# Side-chain swaps in a nanobody modelled against a Bdellovibrio TIGR02147 protein

A leucine on a loop near the target's N terminus met the starting nanobody in two ways, with a backbone hydrogen bond and with nonpolar contacts. The target was a TIGR02147 family protein from an unclassified Bdellovibrio, possibly a single domain of it. All structures and binding effects described here were computed rather than measured.

Target sequence: MRQPDIFEFLNVHHFLQQMYAYRKFAEKNFSYQMWAEEMGIKDRSYLRQVVMGKRGVNAEMIERFLLNMKLNELEQQYFHILNEYSTTTTNELRDELGKKLIGLIKQKETL

Starting nanobody: DVQLVESGGGLVQPGGSLRLSCAASESFFRDHISAWYRQGPGEQRELVAVIISPTSTSYADSVKGRFTISRDNAKNMVYLLMSNLRPEDTAVYYCNRLSREPWGQGTQVTVSS

Predicted starting complex, target first:
């Protein structure tokens, strides 16, 4: 199993779920408790709910995920847009955000 | 185990058209960006088109205006409509998620006068 590449995803929760699965595969004792401790989160159940898409990824959680996963600047920009893309309910905004995601992918491809 | 099956290639004259099809396992394209790549003789595989939604697509400059990528989520299919084909479009064409293994066998497109 390879580390998930955020640029391949169109749903932030599915990306986070694959990150959990990857770490569970790669690390003998990885768990939601360990992930929560790494991120400074007291309530592992809250973290699990966010990852599973039962709760949104608010601004505090975005910052904690970005720091924990050590995403580079372009990956961080993609994460922010992807999170908004995953939660928007209007077709017009989703289309606008989709164009921004493609723009970031093009920047990755030219680096 | 994922299988990617590209089809629809063939020999065509310059200016002609072809429609490529890509079939994959049900879950392969879900929540992922779908893409077409091509690889000419002695060249590296290059990205040709990507699709997020019917209104969110991007194309390599060399094919812009001539190629159209589309997706049918119900059938788990991705398509590439190629028009006004040129000899330089000759390549093996592959579908995939963006920059990913595994690769299918591809489908050969040959544009020859």
């Amino acid at each position: 199993m390879r580390q998930p590449d955020i640029f391949e995803f169109l749903n932030v929760h599915h990306f986070l779920q694959q990150m959990y699965a990857y770490r569970k595969f790669a690390e003998k004792n990885f768990s939601y408790q360990m992930w929560a401790e790494e991120m400074g989160i007291k309530d592992r159940s809250y973290l699990r709910q966010v990852v599973m898409g039962k709760r949104g990824v608010n601004a505090e959680m975005i910052e904690r995920f970005l720091l924990n996963m050590k995403l580079n600047e372009l990956e961080q920009q993609y994460f922010h847009i992807l999170n908004e893309y995953s939660t928007t309910t209007t077709n017009e905004l989703r289309d606008e955000l989709g164009k921004k995601l493609i723009g970031l992918i093009k920047q990755k491809e030219t680096l | 185990d994922v299988q990617l099956v590209e089809s629809g290639g063939g020999l065509v004259q310059p200016g002609g058209s072809l429609r490529l099809s890509c079939a994959a396992s049900e879950s392969f394209f879900r929540d992922h960006i779908s893409a077409w790549y091509r690889q000419g003789p002695g060249e590296q595989r290059e990205l040709v088109a990507v699709i997020i939604s019917p209104t969110s697509t991007s194309y390599a400059d060399s094919v812009k205006g001539r190629f159209t990528i589309s997706r049918d989520n119900a059938k788990n299919m991705v398509y590439l409509l190629m028009s006004n084909l040129r000899p330089e479009d000759t390549a093996v064409y592959y579908c995939n998620r963006l920059s990913r293994e595994p690769w299918g066998q591809g489908t050969q497109v040959t544009v020859s006068s």

Residues were numbered sequentially along each chain, without an antibody numbering scheme. In the starting model, the binder's CDR1 lay along the target segment from Glu8 to His14, which included that leucine, Leu10. CDR2 lay against the target's helical surface from Asp95 to Lys106, and CDR3 reached target Ile105. Each mutant carried one swap and was compared with the parent, the best design up to that point.

## I52P

When I52P was modelled, the complex with the target was destabilized, and the starting design remained the parent. The binder's Ile52, in CDR2, had rested in a largely nonpolar patch formed by target Leu10, Tyr85, Gly98, Leu101 and Ile102. The proline mutant could not be placed reliably, so its contacts were unknown. Proline restricts the backbone and lacks an amide hydrogen, and it may have distorted this part of CDR2.

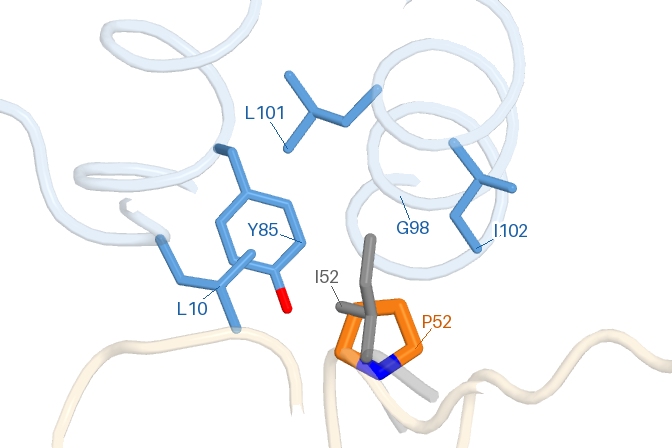
I52P, with the old side chain in gray, the new one in orange, and target Leu10, Tyr85, Gly98, Leu101 and Ile102 in blue. Each close-up shows one of several predicted models, with close polar atoms joined by dashes; the text goes by what most predictions agree on, which may be fewer bonds.

## S56V

Upon the S56V swap, the complex was predicted to form far more readily, and this mutant became the parent. The binder's Ser56, in CDR2, had only grazed target Asp95, Gly98, Lys99 and Ile102, whereas valine settled against all of them. A glycine leaves a shallow hollow on a helix, here bordered by isoleucine and the aliphatic stem of lysine. Valine probably covered this surface better than a small, polar serine could.

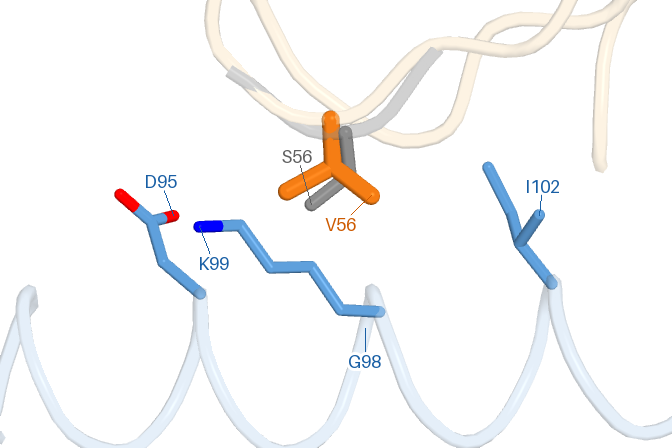
S56V beside target Asp95, Gly98, Lys99 and Ile102.

## I33M

If the binder underwent I33M, its complex was expected to form about as readily, so the parent was kept. Ile33, in the binder's CDR1, had made a backbone hydrogen bond with target Glu8 and leaned on Leu10 and Ile105. Methionine kept these nonpolar partners and reached target Leu101 and Ile102, but the hydrogen bond disappeared, as did the contact of binder Val56 with Ile102. The gains and losses may have cancelled.

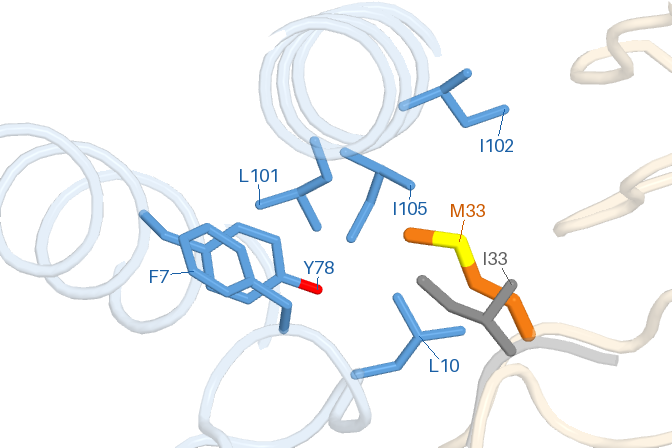
I33M among target Phe7, Leu10, Tyr78, Leu101, Ile102 and Ile105.

## T57V

Versus the parent, T57V was predicted to bind about equally well, and it was not retained. Threonine and valine at this CDR2 position both merely brushed target Ile102. Exchanging a hydroxyl for a methyl presumably mattered little so far from close contact.

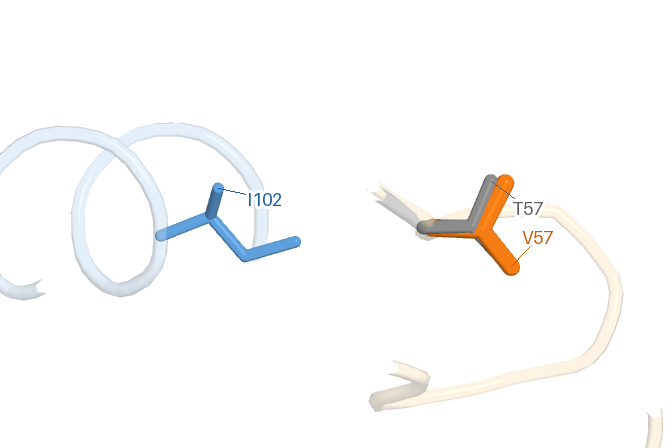
T57V near target Ile102.

## V56I

Modelling V56I left the stability of the complex essentially unchanged, and valine stayed. Isoleucine at this CDR2 position covered the same target residues, Asp95, Gly98, Lys99 and Ile102, while the binder's Ile52 lost contact with Gly98. Valine apparently already filled the useful space, and the extra carbon may only have crowded a neighbor.

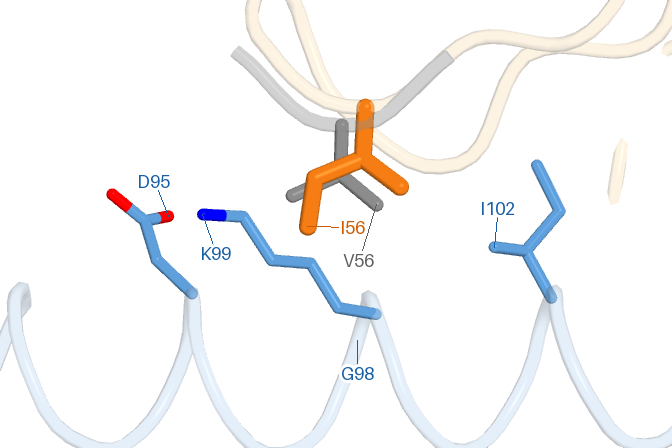
V56I against target Asp95, Gly98, Lys99 and Ile102.

## I33L

Upon I33L, the modelled complex formed about as readily as before, and the parent stood. Leucine in CDR1 kept the contact with target Ile105 but lost both Leu10 and the backbone hydrogen bond to Glu8. Meanwhile the binder's Leu98 gained contacts with target Phe7 and Glu109, which perhaps compensated. Like methionine, leucine lacks isoleucine's branch at the beta carbon, a feature that favors an extended backbone and may have supported the hydrogen bond.

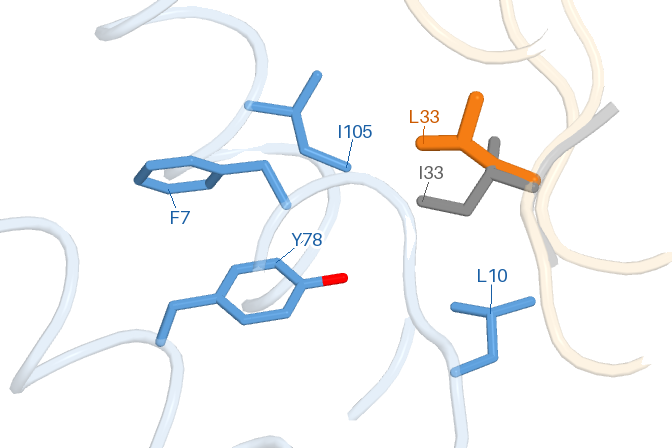
I33L among target Phe7, Leu10, Tyr78 and Ile105.

## T55Y

With T55Y in the binder, the complex was expected to form about as readily, and the swap was set aside. Thr55, in CDR2, had hydrogen-bonded to target Asp95, while the bulkier tyrosine only skimmed Asp95 and Lys99. The binder's Ser53 took up a hydrogen bond to Asp95 instead, so the carboxylate still had a partner, which could explain the even result.

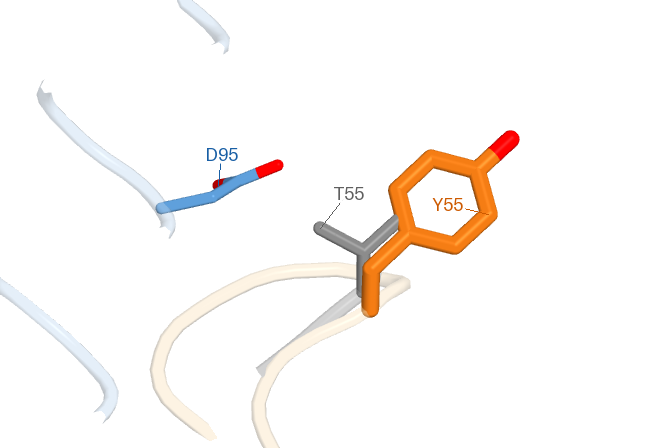
T55Y next to target Asp95.

## I52V

Against the parent, I52V showed about the same predicted binding, and isoleucine was kept. In this parent, the binder's Ile52 touched target Leu10, Tyr85, Gly98 and Ile102, and the shorter valine gave up only Gly98. Set beside the proline mutant, this suggested that the position could spare a carbon provided it kept a nonpolar side chain on an ordinary backbone.

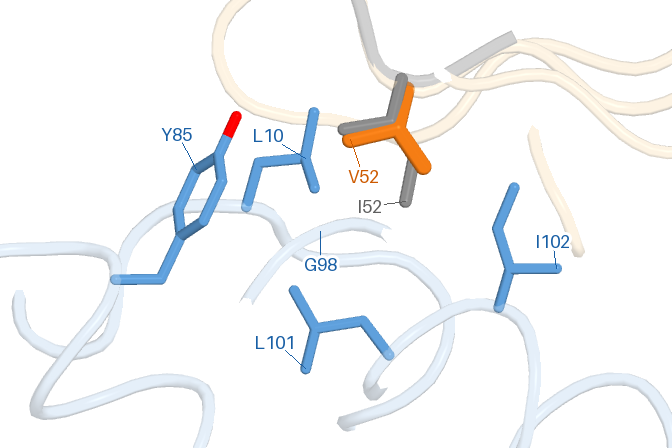
I52V among target Leu10, Tyr85, Gly98, Leu101 and Ile102.

## Y59D

When Y59D was modelled, the complex was largely unaffected, and the parent was unchanged. The binder's Tyr59, at the end of CDR2, had made only glancing contact with target Leu111, and aspartate made no lasting contact. The position seemed too peripheral for either the lost ring or the new charge to matter.

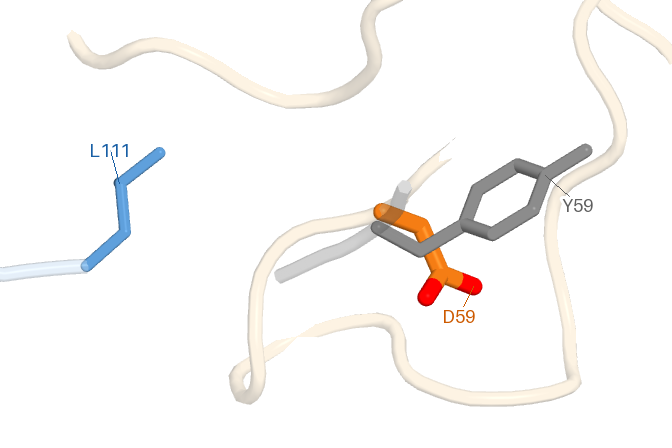
Y59D near target Leu111.

## I33V

Upon I33V, the complex was predicted to form more readily, and the mutant became the parent, carrying Val33 with Val56. Valine in CDR1 preserved isoleucine's backbone hydrogen bond with target Glu8 and its contacts with Leu10 and Ile105, and it also fitted against Glu8. Elsewhere, binder Ile52 reached target Leu101, and binder Leu98 reached Phe7 and Glu109.

Of the residues tried here, only the beta-branched isoleucine and valine held the backbone bond. Valine, being smaller, probably let the surrounding surfaces sit closer while keeping it. Leucine had brought the same Leu98 contacts without a net gain, so these alone were unlikely to account for the result.

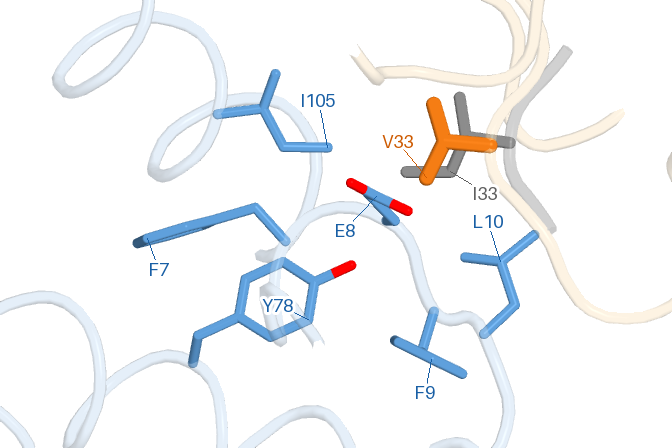
I33V among target Phe7, Glu8, Phe9, Leu10, Tyr78 and Ile105.

## Y59M

If the binder underwent Y59M, the complex was computed to form about as readily, so tyrosine remained. Methionine lost the faint touch on target Leu111 and found no stable partner. An acidic and a nonpolar replacement had now behaved alike, consistent with this CDR2 position lying outside the working interface.

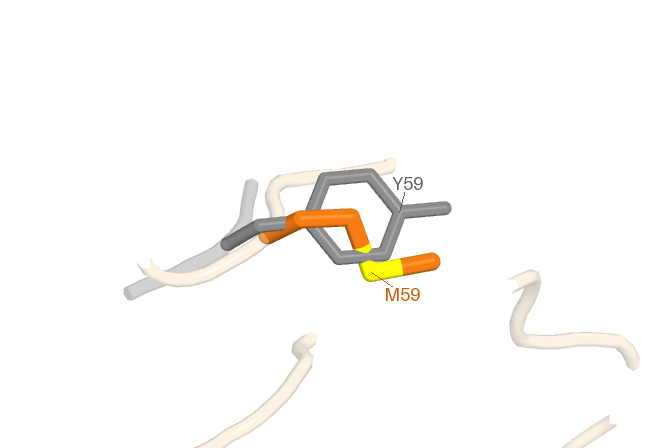
Y59M, with no target residue close enough to be drawn.

## V50I

Versus the parent, V50I was predicted to bind about as well, and it was not carried forward. Both side chains, at the start of CDR2, lay against target Ile102 and Leu111, while binder Leu98 lost contact with target Glu109 in the mutant. The nonpolar surface evidently accommodated the added carbon but offered it no new partner.

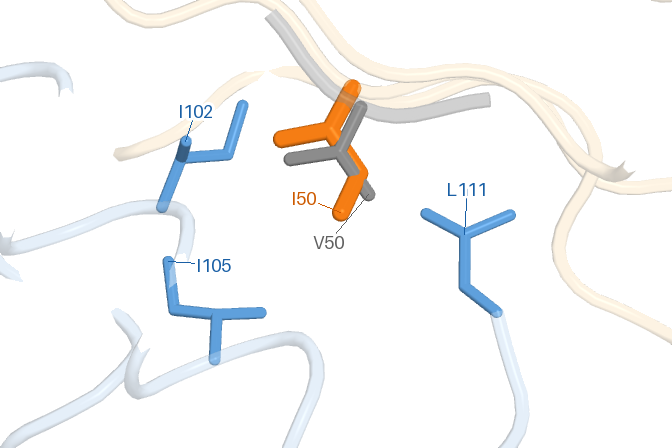
V50I beside target Ile102, Ile105 and Leu111.

## S99P

In the model of S99P, the complex was destabilized, and the swap was discarded. The binder's Ser99, in CDR3, had lightly touched target Arg2 and Glu8. Proline lay against target Glu109 instead, and binder Leu98 lost that contact, while binder Arg97 and Arg100 both gained salt bridges with target Glu8. These apparently favorable contacts did not explain the result. Proline may have forced the loop into a less suitable shape.

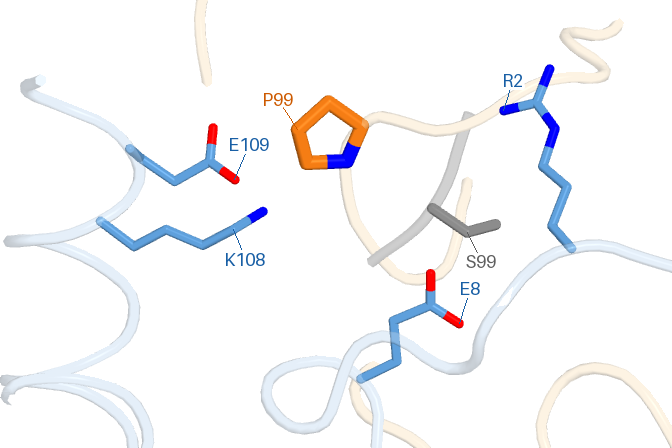
S99P with target Arg2, Glu8, Lys108 and Glu109.

## T57M

Upon T57M, the complex was expected to form about as readily, and threonine was retained. Despite its length, methionine at this CDR2 position came no further than the same marginal contact with target Ile102. As with valine, added nonpolar character seemed to find little to cover.

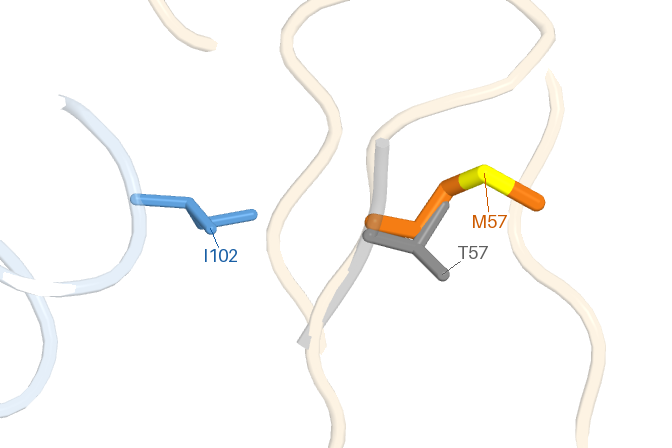
T57M near target Ile102.

## H32Y

With H32Y in the binder, the complex was predicted to form more readily, and this mutant became the parent. His32, in CDR1, had rested on target Glu8 and Phe9, and tyrosine kept both while extending to target His14. Binder Phe28 also came against His14, and binder Arg97 against Glu8. Binder Lys64 was no longer close to the like-charged target Lys106, although binder Leu98 lost Glu109.

The larger ring probably helped by joining Phe28 in an aromatic cluster with the target's Phe9 and His14. The accompanying shifts could also have contributed.

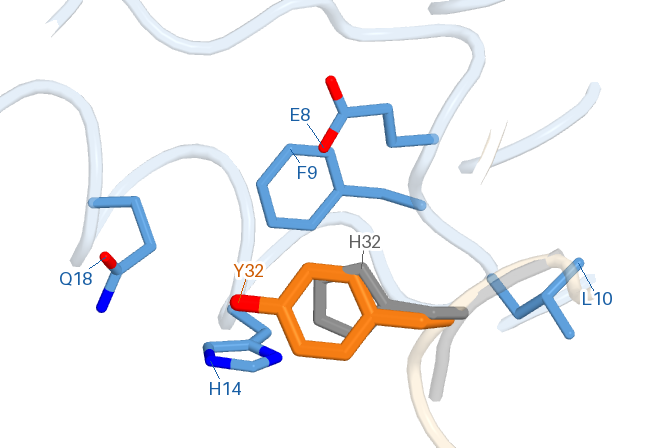
H32Y among target Glu8, Phe9, Leu10, His14 and Gln18.

## R100G

Compared with the parent, R100G had about the same predicted binding, and arginine stayed. The binder's Arg100, in CDR3, had only just reached target Glu8. Glycine made no persistent contact, and binder Arg97 also drew away from Glu8. Neither contact appeared to contribute much.

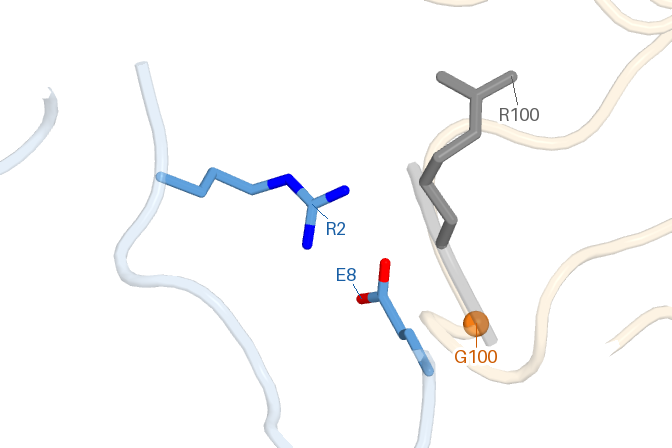
R100G near target Arg2 and Glu8.

## S53R

When S53R was modelled, the stability of the complex hardly changed, and the parent was kept. Ser53, in the binder's CDR2, had been at the fringe of target Asp95. Arginine formed a salt bridge with Asp95, hydrogen-bonded to target Asn91 and lay along Tyr85 and Arg94. Repulsion from the positively charged Arg94, together with the cost of ordering and desolvating a long side chain, may have offset these gains.

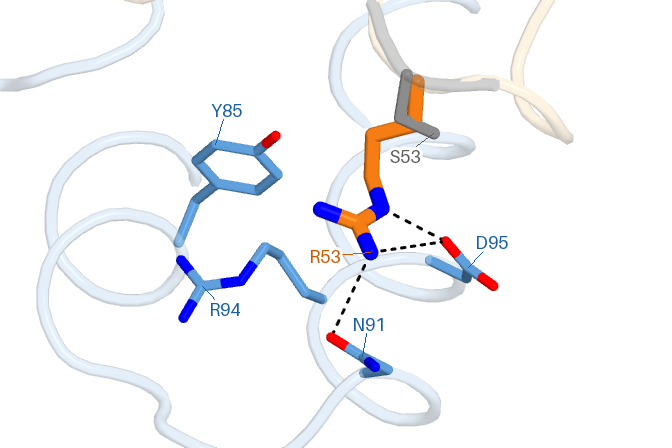
S53R among target Tyr85, Asn91, Arg94 and Asp95.

## R100E

Upon R100E, the complex was predicted to form less readily, and the swap was rejected. In place of arginine's slight contact with target Glu8, the CDR3 glutamate made a salt bridge with target Arg2, and binder Arg97 lost contact with Glu8. Glycine had caused the same Arg97 loss without a penalty, which pointed to the new negative charge. Repulsion from Glu8 possibly outweighed the bridge, though the contacts did not show this directly.

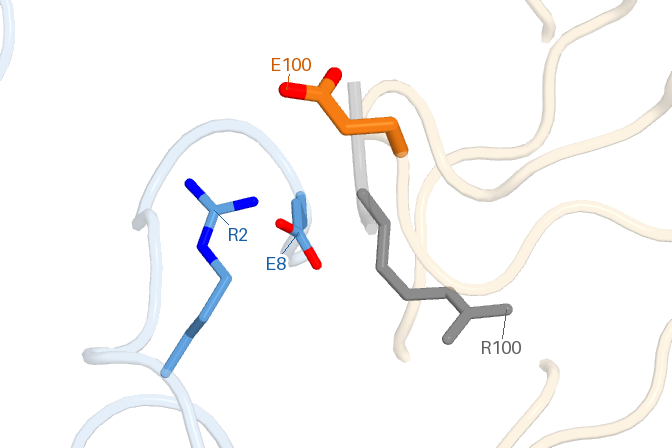
R100E near target Arg2 and Glu8.

## The resulting design

The best design combined S56V, I33V and H32Y. It was predicted to bind far better than the starting nanobody, and its interface was modelled with confidence.

Final nanobody: DVQLVESGGGLVQPGGSLRLSCAASESFFRDYVSAWYRQGPGEQRELVAVIISPTVTSYADSVKGRFTISRDNAKNMVYLLMSNLRPEDTAVYYCNRLSREPWGQGTQVTVSS

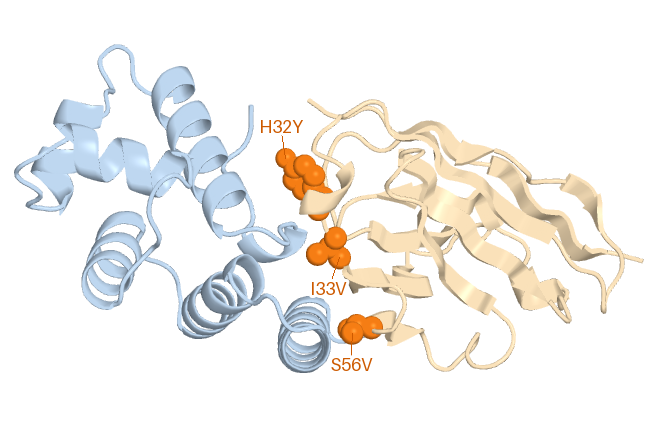
The whole final complex, with the target in pale blue, the binder in pale orange and the side chains that differ from the start as orange spheres.

## What the target favored in a binder

Along the target segment from Glu8 to His14, the predictions favored backbone pairing supported by well-fitted side chains. Binder Asp31 and Val33 made backbone hydrogen bonds with target Leu10 and Glu8, respectively. Position 33 did best with a small beta-branched residue against target Leu10 and Ile105, and position 32 with an aromatic ring large enough to reach from target Phe9 to His14.

On the target's helical face, the predictions favored compact nonpolar side chains. Valine or isoleucine at binder position 56 covered target Gly98, Lys99 and Ile102, and the move from serine to valine there gave the largest predicted gain. Either residue also served at binder positions 50 and 52, around target Ile102. Binder Leu98 covered target Phe7 and Ile105, and Thr55 supplied a hydrogen bond to target Asp95.

Swaps at binder positions 57 and 59 made little predicted difference, and new salt bridges at the rim brought no net benefit. The predictions argued against proline at binder positions 52 and 99, and against glutamate at position 100, near the target's Glu8.